Mutations in a minibinder against OsmC

The target is osmotically inducible protein OsmC from Bacteroidota.

Target sequence: MKVSLNWKEALAFDATGEDGHVVRIDTSKESGGLDSGMNPKRLLLASLCGCSAIDVIDILNKMKVTFSKLEVTAEADQTEEHPKTFTHIDLVYHCDVQPEDEDKLKRAVSLSMDKYCGISAMLAKHCPINYSTQLI

Starting binder sequence: GLEELRELLERLEAAYAGVEQGDHAAEDEFFDLMLEFYGEASEANPGLLDEEEFQRLLDETVEYWGKDKQKMLEAMKEFIEFAKELIAAAEAAQ

Co-folded model of the target and the binder:
């Protein structure tokens, strides 16, 4: 697996995968950036959410659970001193499964976060990762 | 329906044999088939599906996955028997 990062201007970069897909990385104007892309730490949280959400959708489809909406949010606090690292990460899976399928949603999430998601496995070595579900 | 459940059972048995022979891809396939069997059974025969027993068997299989191959195989075999019993009950209800 390979990613190339190319400086564009100021503190803005384009990260290109081997498949040609591109993500803009930047920071706030207050930090000298252009506010033109996602901050690296937020991108790390987005990657965690994306890795797990893919698993959850696949598992729910295999179990023939009906849903039409899924949103995954991640929140993290950081240390006050440098290097600032995450002290914990909290995920919430918002999904419109029927109430009778709530246990299946919780199962899909636990299978992803505890077994399948490689990003979760890597980050869990650093800090606690908590997760929960919310019906919408 | 019933024909799809029979096909899934055959694939479960084939994946089980692969796990016995040390094929790691068969481990992933068995877990996928457990989920697919559940989805098919819950759609076609919801009254015959013991959901608590399914959850117990899934939990045991996952618990030992990558930790204790012999106990994982025992849980997998138990799931195959669970699937056979469900299919037999569905056949009797026709």
């Amino acid at each position: 697996m390979k990613v190339s990062l190319n400086w564009k201007e100021a503190l803005a970069f384009d990260a290109t995968g081997e498949d040609g897909h591109v993500v803009r990385i930047d920071t706030s104007k207050e930090s000298g950036g252009l506010d033109s892309g996602m901050n690296p730490k937020r991108l790390l949280l987005a990657s965690l959410c994306g890795c797990s959400a893919i698993d959850v959708i696949d598992i729910l489809n295999k179990m023939k659970v009906t849903f039409s909406k899924l949103e995954v949010t991640a929140e993290a606090d950081q240390t006050e001193e440098h290097p600032k690292t995450f002290t914990h990460i909290d995920l919430v899976y918002h999904c419109d499964v029927q109430p009778e399928d709530e246990d299946k949603l919780k199962r899909a999430v636990s299978l992803s976060m505890d077994k399948y998601c490689g990003i979760s496995a890597m980050l869990a070595k650093h800090c606690p990762i908590n997760y929960s579900t919310q019906l919408i | 329906g019933l024909e799809e459940l029979r096909e899934l059972l055959e694939r479960l048995e084939a994946a089980y044999a692969g796990v016995e022979q040390g094929d790691h891809a068969a481990e992933d396939e068995f877990f996928d088939l457990m989920l697919e069997f559940y989805g098919e059974a819950s759609e076609a025969n919801p009254g015959l599906l013991d959901e608590e027993e399914f959850q117990r068997l899934l939990d045991e299989t996952v618990e030992y996955w990558g930790k204790d191959k012999q106990k994982m195989l025992e849980a997998m075999k138990e799931f195959i028997e669970f699937a056979k019993e469900l299919i037999a009950a569905a056949e009797a209800a026709q």

All structures and binding effects described here are computed predictions, and none is measured.

Problem: Is any binding penalty predicted from the binder mutation L35G?

Solution: Yes, a large one compared with the reference, meaning the best design so far, here the starting sequence. L35, in the binder's second helix, rests against target I59, K62 and M63. Glycine has no side chain to cover that surface, which probably explains why the mutant has no reliable bound position.

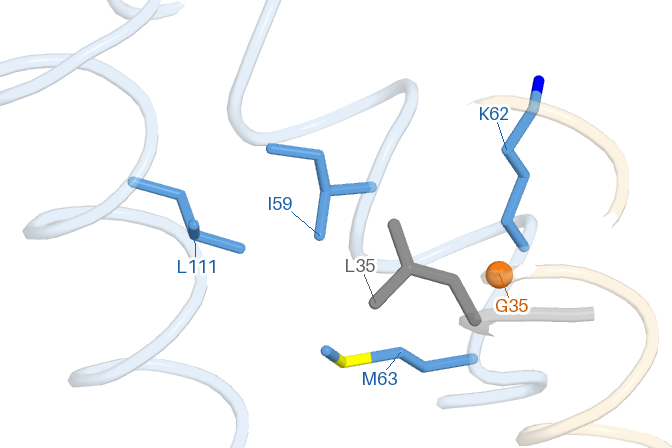
L35G with target I59, K62, M63 and L111; close-ups show the old side chain in gray, the new in orange and target residues in blue. Only one of the repeated predictions is pictured each time, with dashes for its possible hydrogen bonds; the description keeps to bonds found in a majority of the models.

Problem: Should I expect L35D to boost binding?

Solution: No, expect a steep decline. The mutant cannot be placed on the target with confidence. Aspartate is shorter than leucine and charged, so burying it against target I59 and M63 would likely cost it water without restoring the hydrophobic contact.

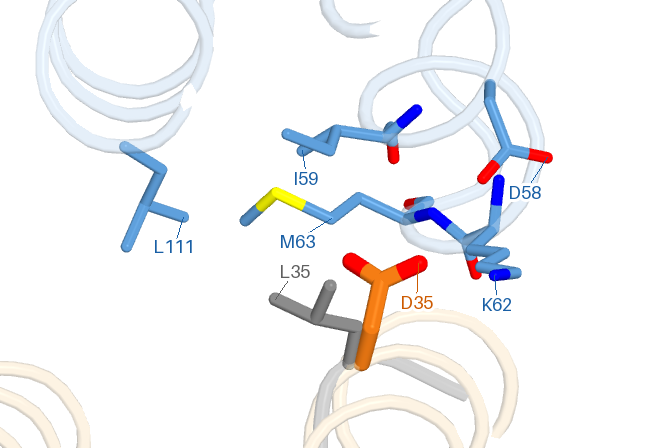
L35D laid onto the reference pose, with target D58, I59, K62, M63 and L111.

Problem: How would predicted binding shift if the binder took on W65F?

Solution: It would probably not shift. W65, in a binder loop, lies against target K115 and Y116 and has a backbone hydrogen bond to K115. Phenylalanine only grazes Y116, but binder F31 gains contacts with target L111 and Y116, which may compensate. A tie leaves the reference as it is.

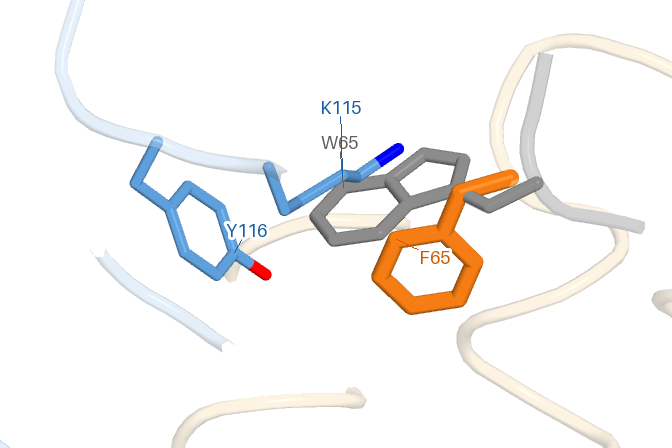
W65F with target K115 and Y116.

Problem: Does L35K make this design a weaker binder in the predictions?

Solution: Yes, far weaker. Leucine's contacts with target I59, K62 and M63 give way to an uncertain binding mode. Lysine has a long nonpolar stem, but its charged tip probably suits neither the hydrophobic patch nor the nearby positive charge of K62.

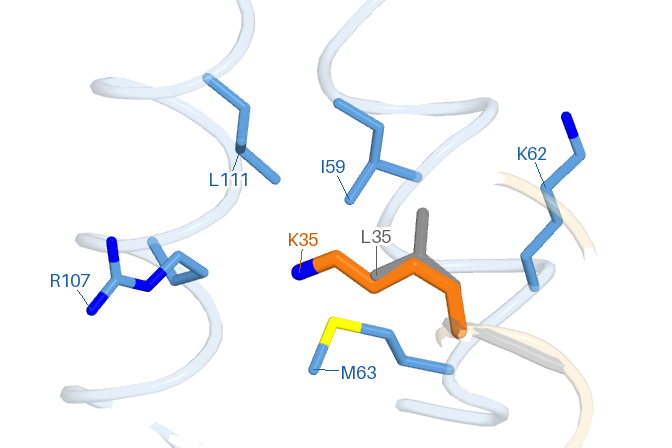
L35K laid onto the reference pose, with target I59, K62, M63, R107 and L111.

Problem: Is predicted binding enhanced in the E36D mutant?

Solution: No, it is diminished. Binder E36, in the second helix, lies along target K62, whereas the mutant has no dependable pose. Aspartate keeps the charge but is one carbon shorter, suggesting that reach matters here.

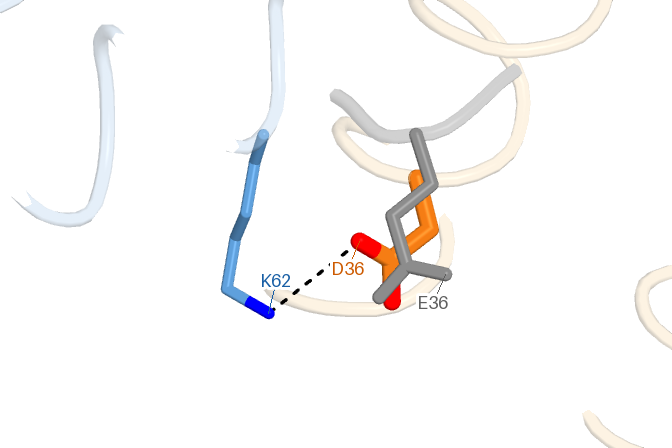
E36D with target K62.

Problem: Does G39I leave modelled binding intact?

Solution: No, it severely impairs predicted binding. G39, in the binder's second helix, just brushes target K62, M63 and K64. With isoleucine no convincing complex emerges, probably because the helix passes too close to the target to admit a branched side chain.

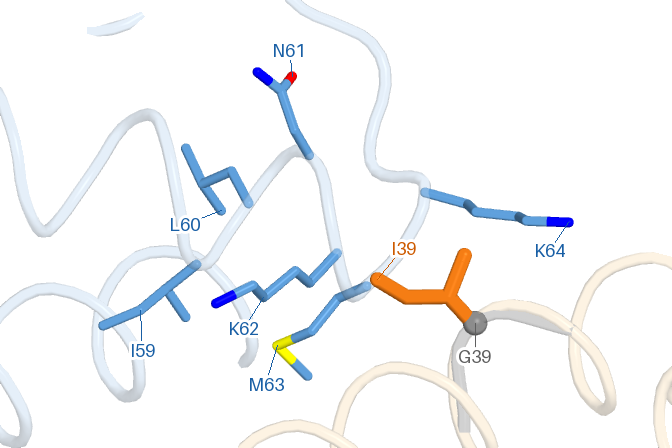
G39I laid onto the reference pose, with target I59 through K64.

Problem: Is any binding penalty expected from E43N?

Solution: Yes, a heavy one. Binder E43, further along the second helix, touches K64 in a target loop and forms a salt bridge with it. The shorter, neutral asparagine cannot supply that charge pairing, a likely reason why the mutant's placement becomes uncertain.

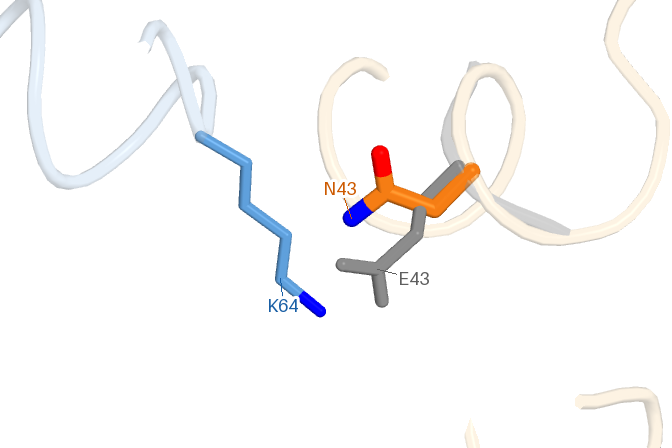
E43N laid onto the reference pose, with target K64.

Problem: Should I expect V62M to boost binding?

Solution: No, expect little change. V62, in the binder's third helix, contacts target L111. Methionine keeps that contact and also reaches target K115, but the cost of ordering a flexible side chain may cancel the gain.

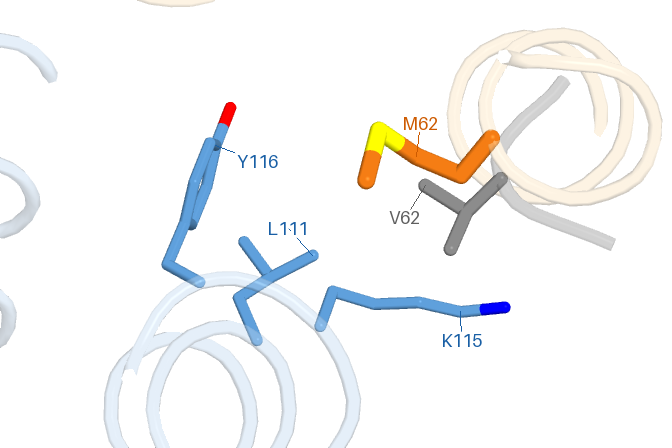
V62M with target L111, K115 and Y116.

Problem: How would computed binding shift with V62L?

Solution: It would probably stay about level. Leucine trades valine's contact with target L111 for one with target K115. Together with the methionine mutant, this suggests that the position tolerates several medium-sized hydrophobic side chains. The reference keeps valine.

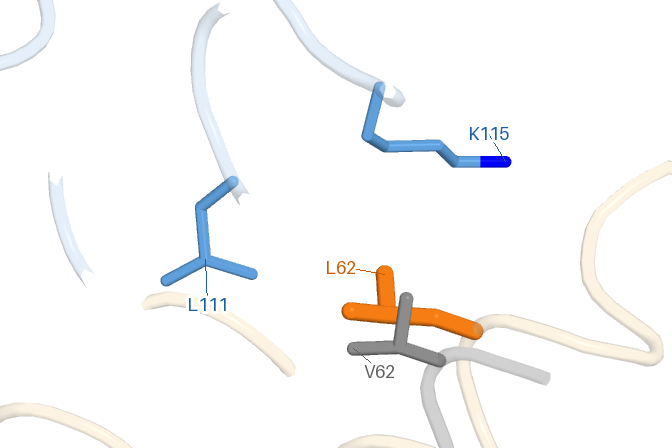
V62L with target L111 and K115.

Problem: Does L35M weaken predicted binding?

Solution: No, the prediction is essentially unchanged. Methionine retains leucine's contacts with target I59 and M63 and exchanges K62 for L111. Unlike glycine, aspartate and lysine, it is both nonpolar and close to leucine in size, which appears to be what this patch needs.

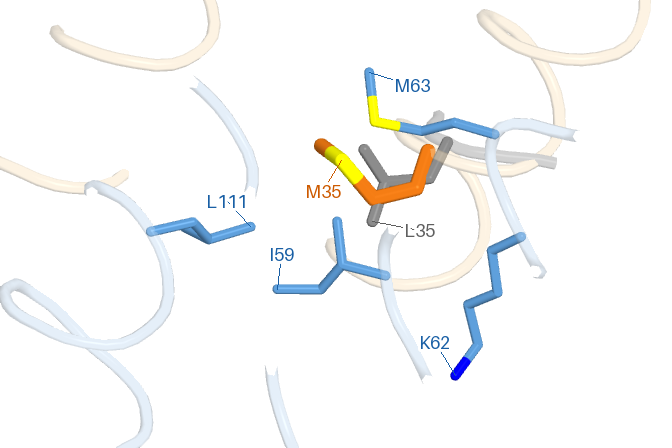
L35M with target I59, K62, M63 and L111.

Problem: Is modelled binding enhanced by D32Y?

Solution: No, it is greatly diminished. Binder D32, in the second helix, sits against target K62 and forms a salt bridge with it. The mutant has no trustworthy bound arrangement, and either the lost charge or the added bulk could be responsible.

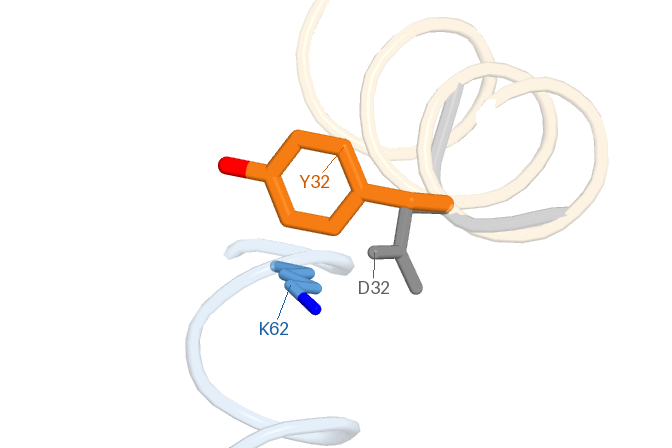
D32Y laid onto the reference pose, with target K62.

Problem: Does Q55F leave predicted binding intact?

Solution: Yes, and it greatly improves the prediction. Q55, in the binder's third helix, hydrogen-bonds to target R107. Phenylalanine gives up that bond and settles against target M63 and R107. Covering methionine and arginine with an aromatic ring is plausibly worth more than a hydrogen bond that competes with water. This mutant becomes the reference.

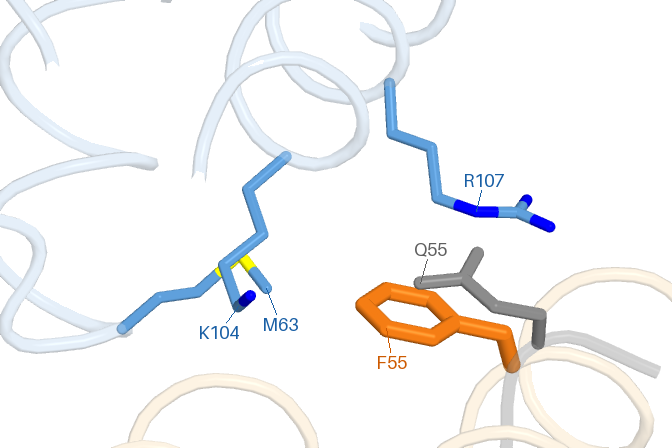
Q55F with target M63, K104 and R107.

Problem: Is there any computed binding penalty from adding D28K?

Solution: None; it is a predicted bonus. D28, in the binder's second helix, has no lasting target contact, while lysine reaches target Y116. Nearby, binder D32 gains a hydrogen bond to Y116 and loses its salt bridge with target K62. Better engagement of the tyrosine may explain the gain. The reference now carries Q55F and D28K.

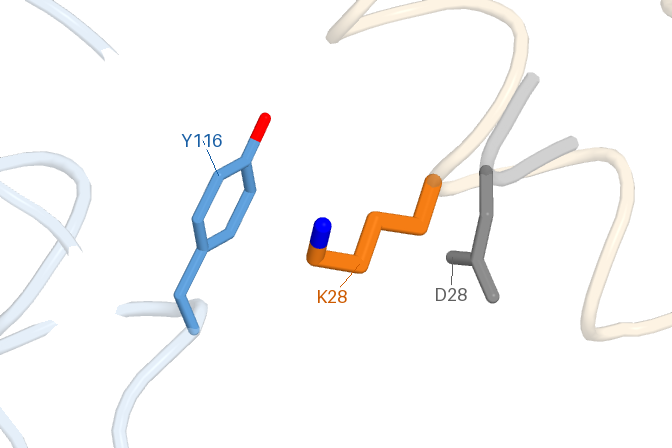
D28K with target Y116.

Problem: Should I expect E51Y to boost binding?

Solution: No, expect a decline. Binder E51, in the third helix, only skims target K104, and tyrosine finds no stable partner. These contacts do not explain the result, although a loss of longer-range attraction to K104 is possible.

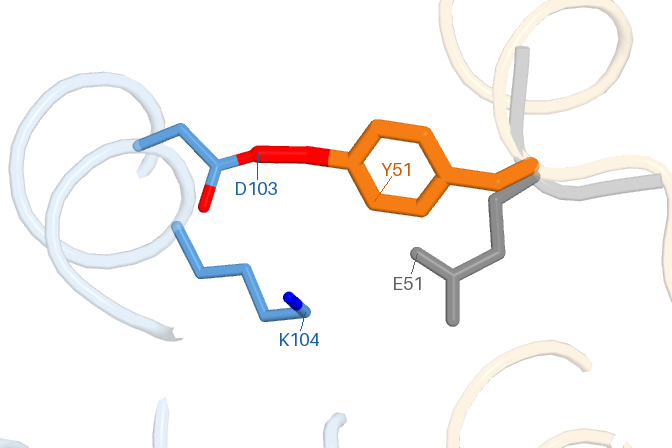
E51Y with target D103 and K104.

Problem: How would predicted binding shift if the binder took on D32M?

Solution: It would likely weaken. Methionine still touches target K62 and removes a negative charge close to target D58, but the hydrogen bond to target Y116 disappears. So does a backbone hydrogen bond that the reference has between binder V62 and target K115. These losses seem to outweigh the relieved repulsion, and as with D32Y, the small acidic residue is preferred.

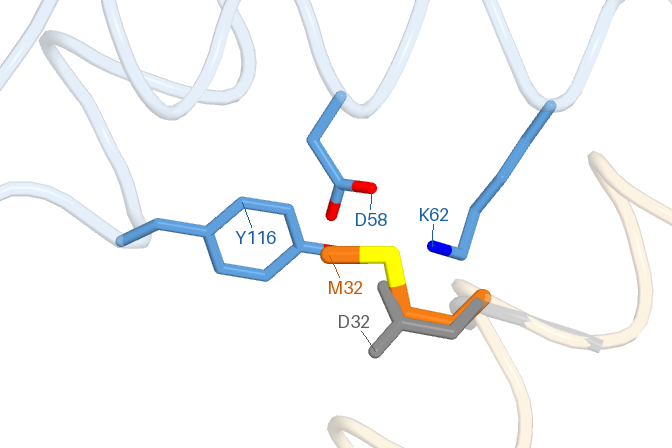
D32M with target D58, K62 and Y116.

Problem: Is Y38W predicted to make this design a weaker binder?

Solution: Yes, weaker. Both rings, on the binder's second helix, lean on target M63 and K104. In the mutant, binder E51 gains a salt bridge with K104 but also approaches the like-charged target D103. That repulsion or tryptophan's size may be at fault, but the contacts leave the cause unclear.

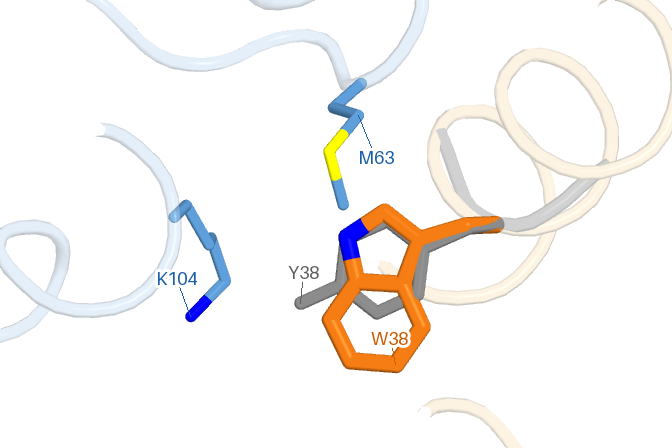
Y38W with target M63 and K104.

Problem: Is computed binding enhanced in the F31V mutant?

Solution: Yes, it is enhanced. F31, in the binder's second helix, makes only glancing contact with target Y116, whereas valine nestles against target L111. Binder K67 also no longer sits close to the like-charged target K115. A neater hydrophobic fit and less repulsion may both contribute. F31V joins Q55F and D28K in the reference.

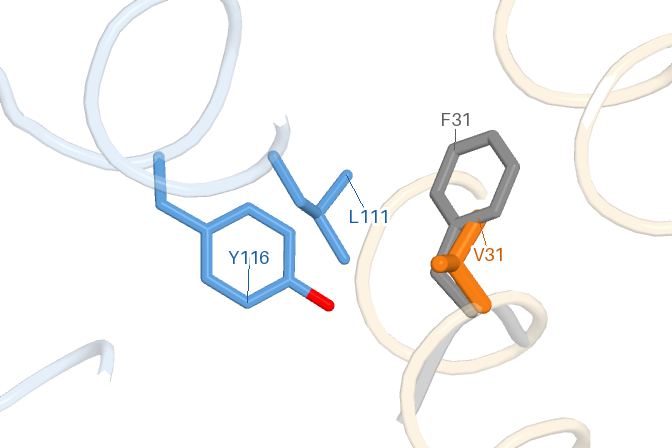
F31V with target L111 and Y116.

Problem: Does E85R leave predicted binding intact?

Solution: Yes, essentially untouched. Position 85 is in the binder's fourth helix, where neither glutamate nor arginine keeps contact with the target, so the charge reversal is probably too remote to matter. It is not carried forward.

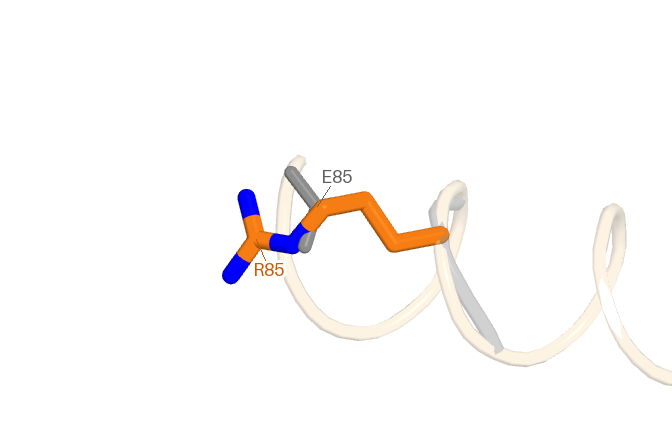
E85R, with no target residue close enough to be drawn.

Problem: Is any binding penalty predicted from L35W?

Solution: Yes, a large one. Tryptophan keeps leucine's contacts with target I59, K62 and M63 and adds L111, but binder V31 loses its own contact with L111. Since methionine is tolerated here, the likely trouble is size, with the large ring crowding the site and disturbing its neighbor.

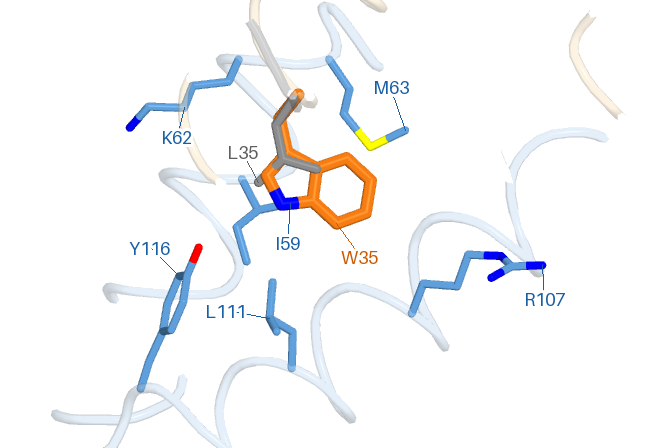
L35W with target I59, K62, M63, R107, L111 and Y116.

The best design in the series carries D28K, F31V and Q55F. It is predicted to bind far better than the starting design, and its interface is modelled with confidence.

Final binder sequence: GLEELRELLERLEAAYAGVEQGDHAAEKEFVDLMLEFYGEASEANPGLLDEEEFFRLLDETVEYWGKDKQKMLEAMKEFIEFAKELIAAAEAAQ

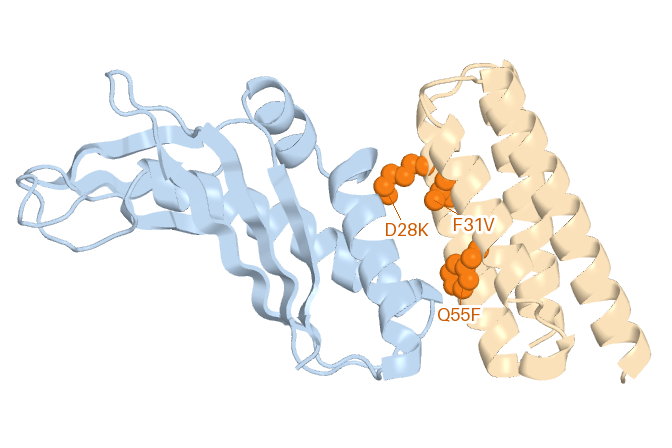
The whole final complex, with the target in pale blue, the binder in pale orange and the side chains changed by D28K, F31V and Q55F as orange spheres.

The predictions favor a binder that covers target I59, M63 and L111 with well-fitted hydrophobic side chains. Binder position 35 is central and suits leucine or methionine. Around it, valine is preferred to phenylalanine at 31, tyrosine to tryptophan at 38, and phenylalanine strongly to glutamine at 55, where the final ring meets target M63, K104 and R107. Binder positions 62 and 65 are more forgiving, accepting valine, leucine or methionine at the first and tryptophan or phenylalanine at the second.

Beside this core, the predictions favor binder K28 and D32 next to target Y116, and acidic residues facing the target's basic ones: D32 and E36 against K62, and E43 against K64. Binder E40 and D59 also form salt bridges, with target K64 and R107 respectively, though no mutant tests them. The changes to avoid in the binder are glycine, a charge or a very large ring at 35, a bulky replacement for G39, a shorter acid at 36, and swapping the acids at 32, 43 or 51 for the neutral residues tried.